Fitting a nanobody to a HicA family toxin

The site on this target, a type II toxin-antitoxin system HicA family toxin from Betaproteobacteria, posed a problem of mixed chemistry. Its helices and strands placed acidic and basic side chains close to aromatic and aliphatic ones, so a binder had to accommodate opposite charges and oily surface within one footprint.

Target sequence: MSKKDKLLLRLIGPPAPKDFPWSDLLTVMGHCGFVHRCSGGSHFTFEHHSGFRFTVSRTHPGGILKAYQVRDVLEALTMVGALNGEERNG

Starting nanobody: EVQLVESGGGLVQAGGSLRLSCAASGSTLSSYAMRWYRQAPGKQRELVASIYGDGNIGYVDSVKGRFTISRDNAENTLYLQMNSLKPEDTAVYYCWDVDDDNKDIEYWGQGTQVTVSS

A model of the two together, with the target as the first chain:
């Protein structure tokens, strides 16, 4: 199992993680088919190759995802089908 | 207290259109994100569409090209325009909002029934 696969499983849970680092999110989202752009140093727009996109704001240097950010990321992954029939690019 | 009230549901023939509204009171529409969900009989609730404060919009594949999410900040209302309706769109549709000060707090409407006859 790849490092990226382990990170994805940790993000999914259960339980939802309370200490998931921002840098690991960037790795997982790339693994799941998203590219990102950062605006203003803190606003990250993630765009999936299907065209779906959403924004997440990093709130602290060295930041850990807040509970609502985990919720929003999991909804995004579900929406694009990244959790169904799992495509892992390791 | 924030309240969300959905309206505009009903019975419509396949191929028809409906426009759902979600009027917010007790606060302005979230500057972060608002969403429409739906729940068909015997199924789990599923995400339909999202609109973010920066204007980014997402749709699930089954509704792309048929549904349009929009918001009117002056009227404090979220919309879902549903065109080319299919029987599989039959569900209770729920509006979702999040508290701007504590985004862990979610607000849900009571839902509006959409029934699409073949």
């Amino acid at each position: 199992m790849s490092k990226k696969d382990k990170l994805l499983l940790r993000l999914i849970g259960p339980p939802a993680p309370k200490d998931f680092p921002w840098s690991d999110l960037l790795t997982v989202m790339g693994h799941c088919g998203f590219v990102h752009r950062c605006s203003g140093g803190s606003h990250f727009t993630f765009e999936h190759h299907s065209g779906f996109r959403f924004t997440v704001s990093r709130t602290h240097p060295g930041g850990i995802l807040k509970a609502y950010q985990v919720r929003d990321v999991l909804e995004a992954l579900t929406m694009v089908g990244a959790l169904n029939g799992e495509e892992r690019n390791g | 207290e924030v309240q969300l009230v959905e309206s505009g549901g009903g019975l419509v023939q396949a191929g028809g259109s409906l426009r759902l509204s979600c009027a917010a009171s007790g606060s302005t529409l979230s500057s972060y994100a608002m969403r429409w969900y739906r729940q068909a009989p015997g199924k789990q609730r599923e995400l339909v569409a999202s609109i973010y404060g920066d204007g980014n919009i997402g749709y699930v594949d089954s509704v792309k090209g048929r549904f349009t999410i929009s918001r009117d900040n002056a009227e404090n209302t979220l919309y879902l325009q549903m065109n080319s309706l299919k029987p599989e769109d039959t569900a209770v549709y729920y509006c979702w909002d999040v508290d701007d000060d504590n985004k862990d707090i979610e607000y849900w409407g009571q839902g509006t029934q959409v029934t699409v006859s073949s």

All structures and effects on binding described here were computed, not measured. Residues are numbered sequentially along each chain, not by an antibody scheme. Mutations always refer to the binder, and each variant was made from and compared with the template, the best design up to that point.

1. Ser50→Gly + Asn56→Glu + Trp96→Arg changed two loops. In CDR2, Ser50 had grazed target Met79, and Asn56 had hydrogen-bonded to target Arg53 and Thr55; in CDR3, Trp96 had rested against target Arg71. The result was a binder predicted to grip more firmly, and it became the template. Gly50 still grazed Met79, Glu56 formed a salt bridge with Arg53, and Arg96 formed one with target Glu75, despite lying near the like-charged Arg71. Binder Arg35 also switched its salt bridge from target Asp72 to Glu75. Better charge pairing probably helped, though no single mutation could be credited.

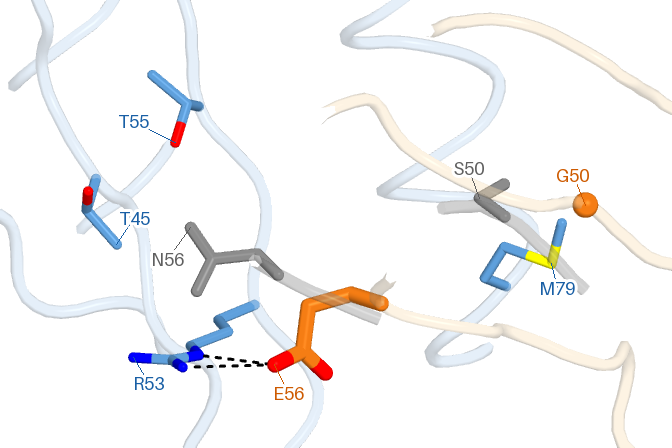
Asn56→Glu and Ser50→Gly near target Arg53, Thr55 and Met79, with old side chains in gray, new ones in orange and target residues in blue. These views use one predicted model apiece and draw its polar contacts as dashes; only those that persist from model to model count as bonds in the text.

2. Glu56→Arg + Gly58→Ala + Tyr59→Lys altered CDR2, where Glu56 had paired with target Arg53, Gly58 had brushed target Phe52 and Met79, and Tyr59 had brushed Met79. With these mutations, the complex was expected to be much less stable. No reliable binding arrangement emerged. Placing arginine opposite Arg53 plausibly turned attraction into repulsion, but the other mutations may have contributed.

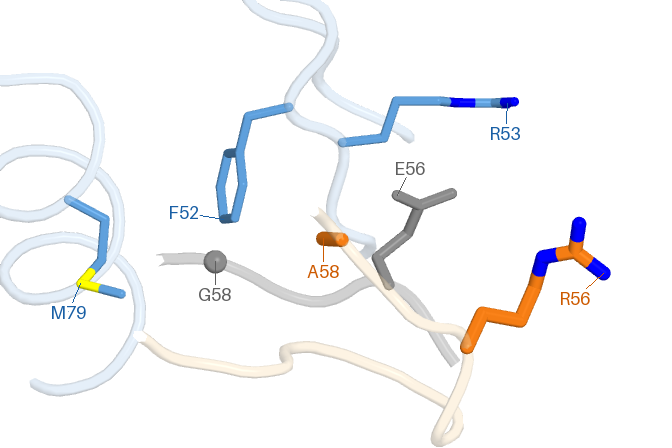
Glu56→Arg and Gly58→Ala with target Phe52, Arg53 and Met79.

3. Glu56→Ser + Arg96→Trp + Val98→Ile replaced the salt-bridge partners of target Arg53 and Glu75, along with a CDR3 valine that had just reached target Arg71. This variant was predicted to be a far worse binder than the template. Its position on the target was uncertain. Giving up both ion pairs was a likely cause, although the three mutations could not be separated.

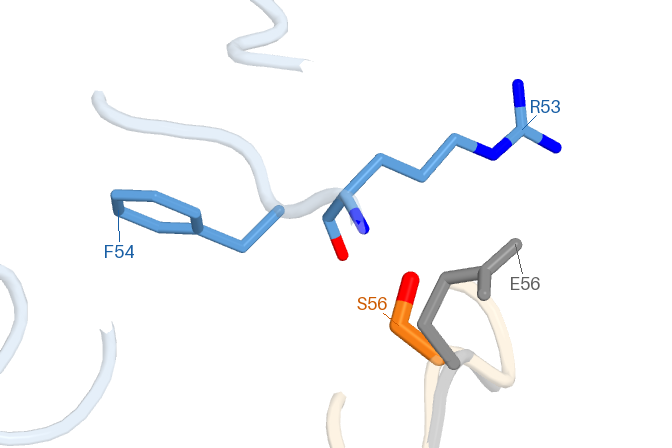
Glu56→Ser beside target Arg53 and Phe54, with the variant overlaid on the earlier design's pose.

4. Arg35→Asn shortened a CDR1 residue that had lain against target Glu75 and formed a salt bridge with it. Taken alone, this mutation was predicted to make binding far looser. The variant could not be placed with confidence. Asparagine lacks both the charge and the reach of arginine, which suggested that Arg96 was not enough to satisfy this acidic patch.

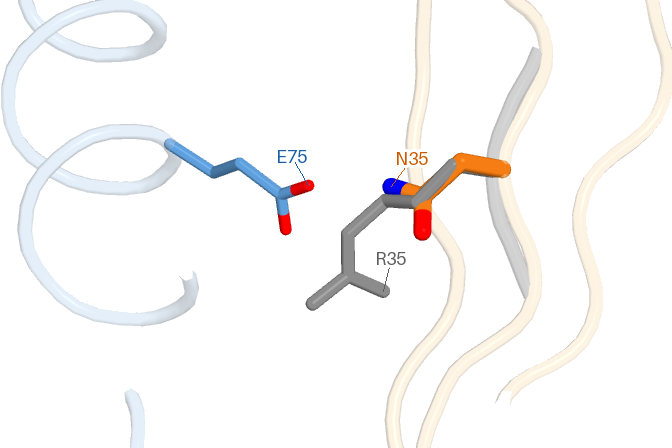
Arg35→Asn and target Glu75, with the variant superimposed on the earlier design's pose.

5. Tyr52→Phe removed the hydroxyl from a CDR2 ring that had packed against target Phe52, Phe54 and Met79. In the prediction, this variant performed better than the template and replaced it. The new ring kept those contacts and added target Glu75 and Ala76, while binder Asp54 gained a hydrogen bond to target Thr55. Burying a hydroxyl without a partner is costly, so the plain ring probably settled more easily into this largely nonpolar patch.

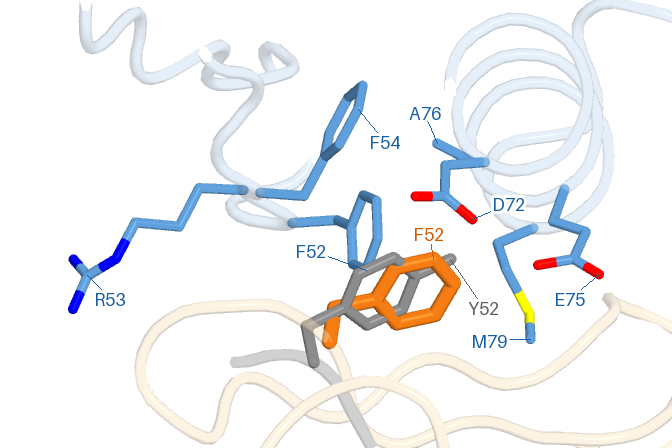
Tyr52→Phe among target residues including Phe52, Phe54, Glu75, Ala76 and Met79.

6. Ser31→Thr added a methyl group to a CDR1 residue that had made no lasting contact with the target. Predicted affinity was essentially unchanged, and the template kept its serine. Threonine made no lasting contact either, so the methyl group presumably had little to gain or disturb.

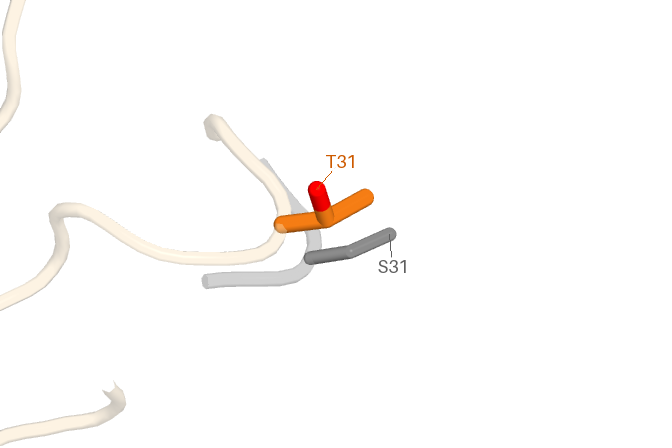
Ser31→Thr, with no target residue near enough to be drawn.

7. Gly53→Ser introduced a side chain at a CDR2 position that had not consistently touched the target. It yielded a binder expected to grip far less firmly. No dependable pose was found, so contacts offered no explanation. Glycine permits backbone angles that strain other residues, and the loop may have needed that freedom to present its neighbouring side chains.

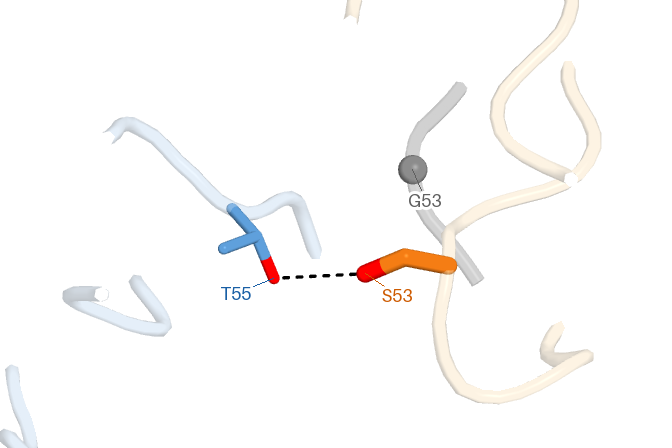
Gly53→Ser and target Thr55.

8. Gly50→Pro put a rigid ring where glycine had lightly touched target Met79. Once the binder acquired it, the modelled complex was much less stable. The binder had no well-defined placement. Proline restricts the backbone and lacks an amide hydrogen, so it may have distorted the strand leading into the CDR2 loop.

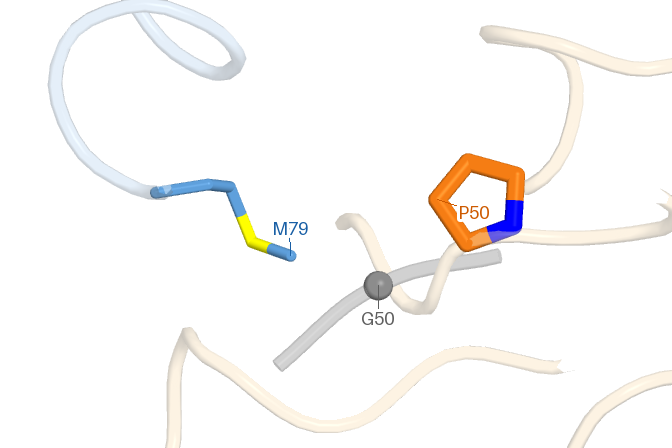
Gly50→Pro and target Met79.

9. Met34→Gln made a CDR1 side chain more polar at a position with no persistent target contact. This variant was computed to be a better binder and became the template. Gln34 likewise stayed clear of the target, and binder Phe52 lost its contact with target Glu75. The contacts did not explain the gain; an indirect effect on neighbouring binder Arg35 was one possibility.

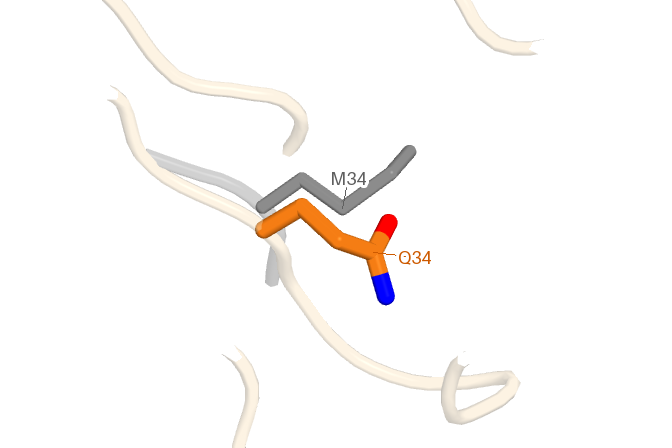
Met34→Gln, with no target residue within drawing range.

10. Gly53→Ser was applied to the template now carrying Gln34, in which the glycine still lacked a steady target contact. On its own, the mutation was predicted to leave the binder far less tightly bound. Ser53 hydrogen-bonded to the backbone of target Thr55, but binder Asp104 lost its bond to the backbone of target Tyr68. Serine may have shifted the binder's seating, illustrating how a new hydrogen bond can cost more elsewhere than it earns locally.

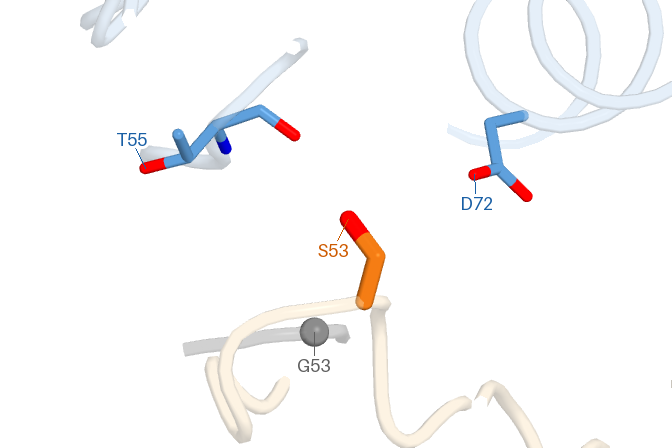
Gly53→Ser with target Thr55 and Asp72.

11. Gly58→Ile placed a branched side chain where CDR2 had skimmed target Phe52 and Met79. Against the target, the variant was predicted to perform far worse than the template. No convincing complex resulted. Although isoleucine suits oily neighbours chemically, there was probably no room for it, a reading consistent with the alanine in variant 2.

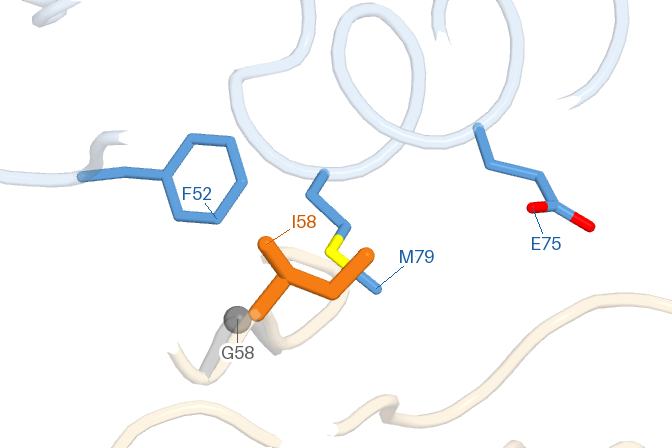
Gly58→Ile near target Phe52, Glu75 and Met79, shown on the earlier design's pose.

12. Tyr32→Ile + Phe52→Asp + Ile57→Val changed CDR1 and CDR2 together. Tyr32 had leaned on target Tyr68 and Asp72 and hydrogen-bonded to the latter; binder Phe52 had packed against target Phe52, Phe54, Ala76 and Met79; Ile57 had grazed target Phe52. Computed affinity fell sharply. The binding geometry was unresolved. Losing two aromatic rings and bringing a charge into the nonpolar patch were plausible causes, but their shares were unknown.

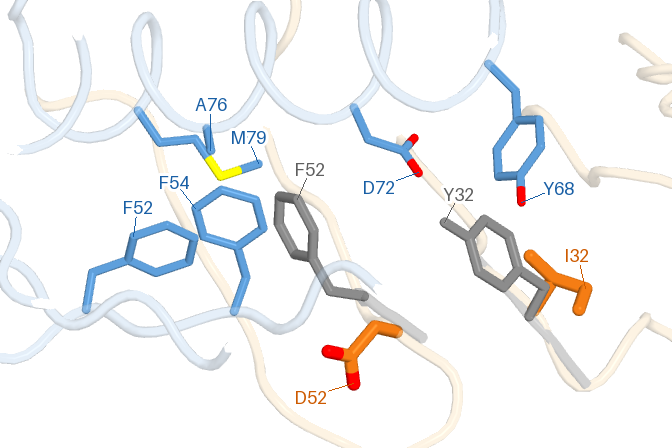
Phe52→Asp and Tyr32→Ile with target Phe52, Phe54, Tyr68, Asp72, Ala76 and Met79, overlaid on the earlier design's pose.

13. Gly50→Ile added bulk at the CDR2 position that had grazed target Met79. It gave a binder with a much weaker predicted grip. The variant found no clear seat on the target. Serine had been accommodated here in the starting design, whereas proline and isoleucine both fared poorly, suggesting a space suited only to small residues.

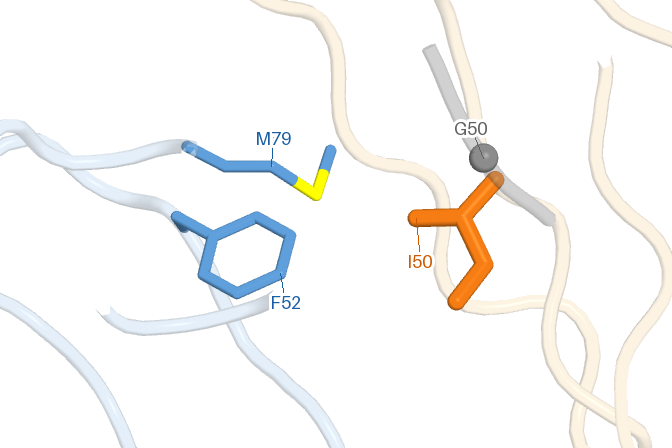
Gly50→Ile with target Phe52 and Met79.

14. Glu106→Asp removed one methylene from a CDR3 residue that had lain along target Arg71 and formed a salt bridge with it. With this mutation, the complex was predicted to be far less stable. Asp106 made no sustained contact with the target. The charge was the same, so the shorter side chain probably could not deliver it to Arg71.

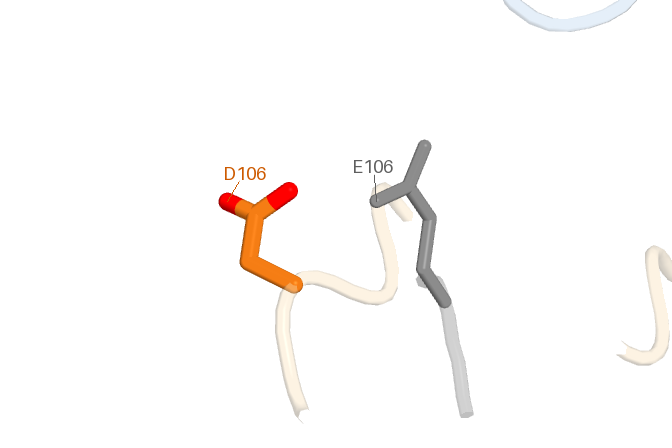
Glu106→Asp, with the old binder laid onto the new pose and no target residue close enough to draw.

15. Asp104→Glu lengthened the CDR3 side chain that had hydrogen-bonded to the backbone of target Tyr68. The variant was modelled as a much worse binder than the template. Its docking could not be established. A backbone partner has little freedom to move, so the extra methylene may have carried the carboxylate out of position.

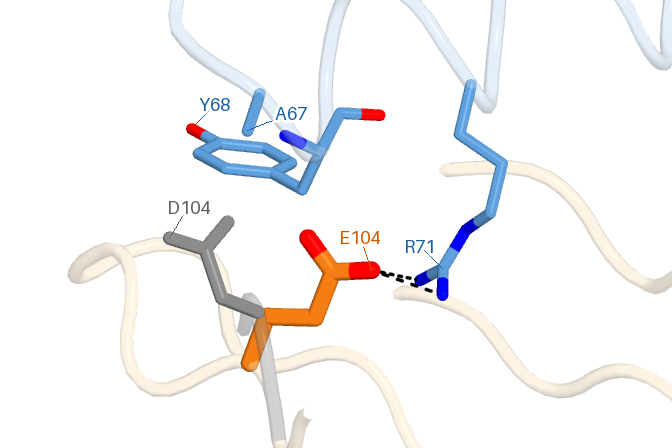
Asp104→Glu with target Ala67, Tyr68 and Arg71.

16. Phe52→Glu put an acid in place of the binder ring nestled against target Phe52, Phe54, Ala76 and Met79. By itself, this mutation was expected to loosen binding greatly. No trustworthy pose emerged. Glutamate would sacrifice the aromatic packing and shed water with no countercharge among those residues, which probably accounted for the loss.

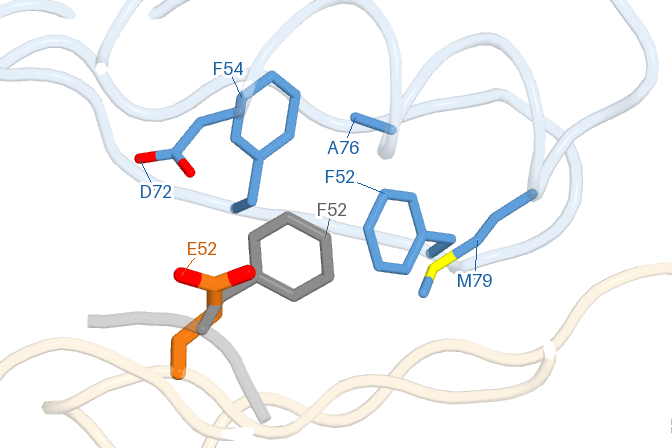
Phe52→Glu with target Phe52, Phe54, Asp72, Ala76 and Met79, superimposed on the earlier design's pose.

17. Phe52→Leu + Tyr59→His + Asp104→Trp replaced the same ring, a light contact with target Met79, and the hydrogen-bond partner of the target Tyr68 backbone. The variant's predicted performance was far below the template's. Its orientation remained uncertain. Leucine may have covered the nonpolar patch less well, but since position 104 had already proved sensitive, this was no clean test of leucine.

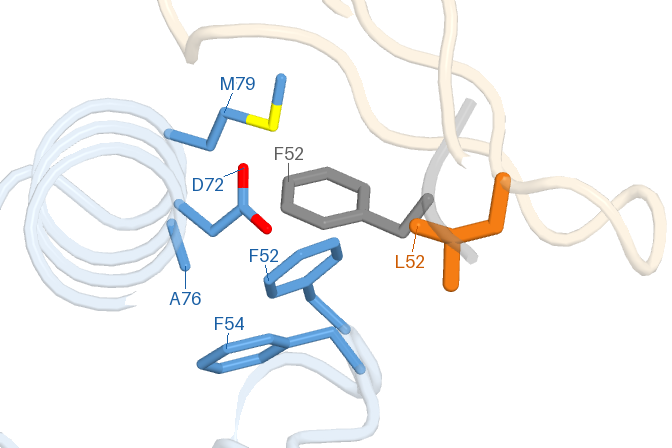
Phe52→Leu with target Phe52, Phe54, Asp72, Ala76 and Met79, shown on the earlier design's pose.

18. Asp54→Tyr put an aromatic ring in CDR2 where aspartate had hydrogen-bonded to target His43 and Thr55 and rested against Thr55. Predicted affinity improved, and the mutation was kept. Tyr54 gave up the bond to Thr55 but hydrogen-bonded to His43 and packed against both, while binder Asp104 gained a backbone hydrogen bond with target Arg71. Tyrosine probably helped by covering more surface while still offering a polar group.

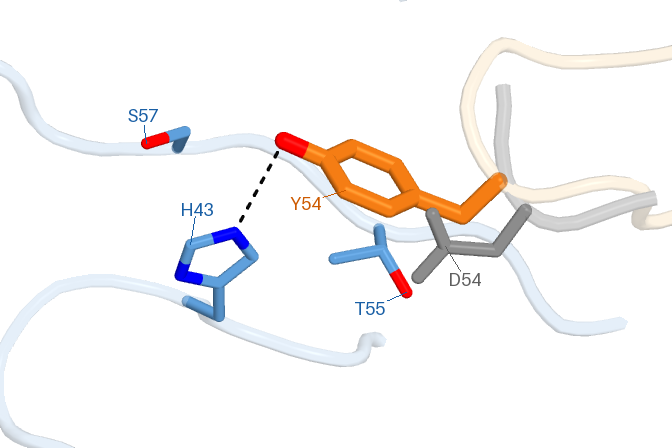
Asp54→Tyr with target His43, Thr55 and Ser57.

Variant 18 was the best design overall and was predicted to bind far better than the starting nanobody, with a confidently modelled interface. It carried Met34→Gln + Ser50→Gly + Tyr52→Phe + Asp54→Tyr + Asn56→Glu + Trp96→Arg.

Final nanobody: EVQLVESGGGLVQAGGSLRLSCAASGSTLSSYAQRWYRQAPGKQRELVAGIFGYGEIGYVDSVKGRFTISRDNAENTLYLQMNSLKPEDTAVYYCRDVDDDNKDIEYWGQGTQVTVSS

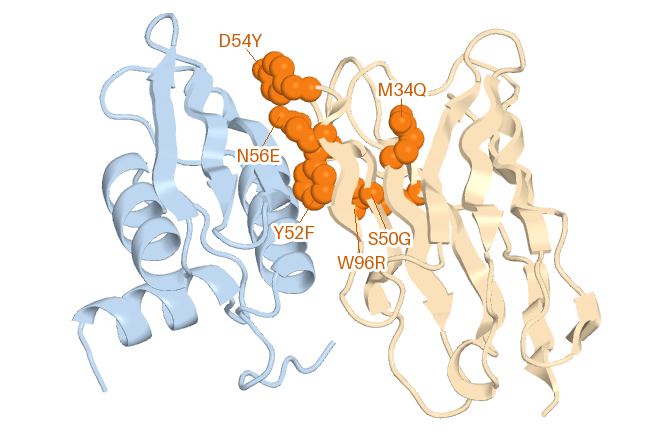
The whole final complex, with the target in pale blue, the binder in pale orange and side chains that differ from the start as orange spheres.

For this target, the predictions favored a nonpolar aromatic ring at binder position 52 against target Phe52, Phe54, Ala76 and Met79, with framework Leu47 and Val60 also covering Met79. Along the target's strands, they favored binder Tyr54 against His43 and Thr55, and binder Glu56 beside Arg53 and Thr55, although Glu56 was never tested alone.

On the helical side, target Asp72 and Glu75 called for long cations and hydrogen-bond donors. Binder Arg35 paired with both, Tyr32 bonded to Asp72, and Tyr37 and Arg96 engaged Glu75, the arginine also without an isolated test. Acids needed the proper length: glutamate at binder position 106 for target Arg71, and aspartate at 104 for the target Tyr68 backbone. Away from the target, glutamine was preferred at binder position 34 for unclear reasons.

The predictions argued against charge at binder position 52, shortening and neutralizing Arg35, or swapping the lengths of the acids at 104 and 106. They also favored keeping binder positions 50, 53 and 58 as glycine, since every larger residue tried in place of these glycines came with a large predicted loss.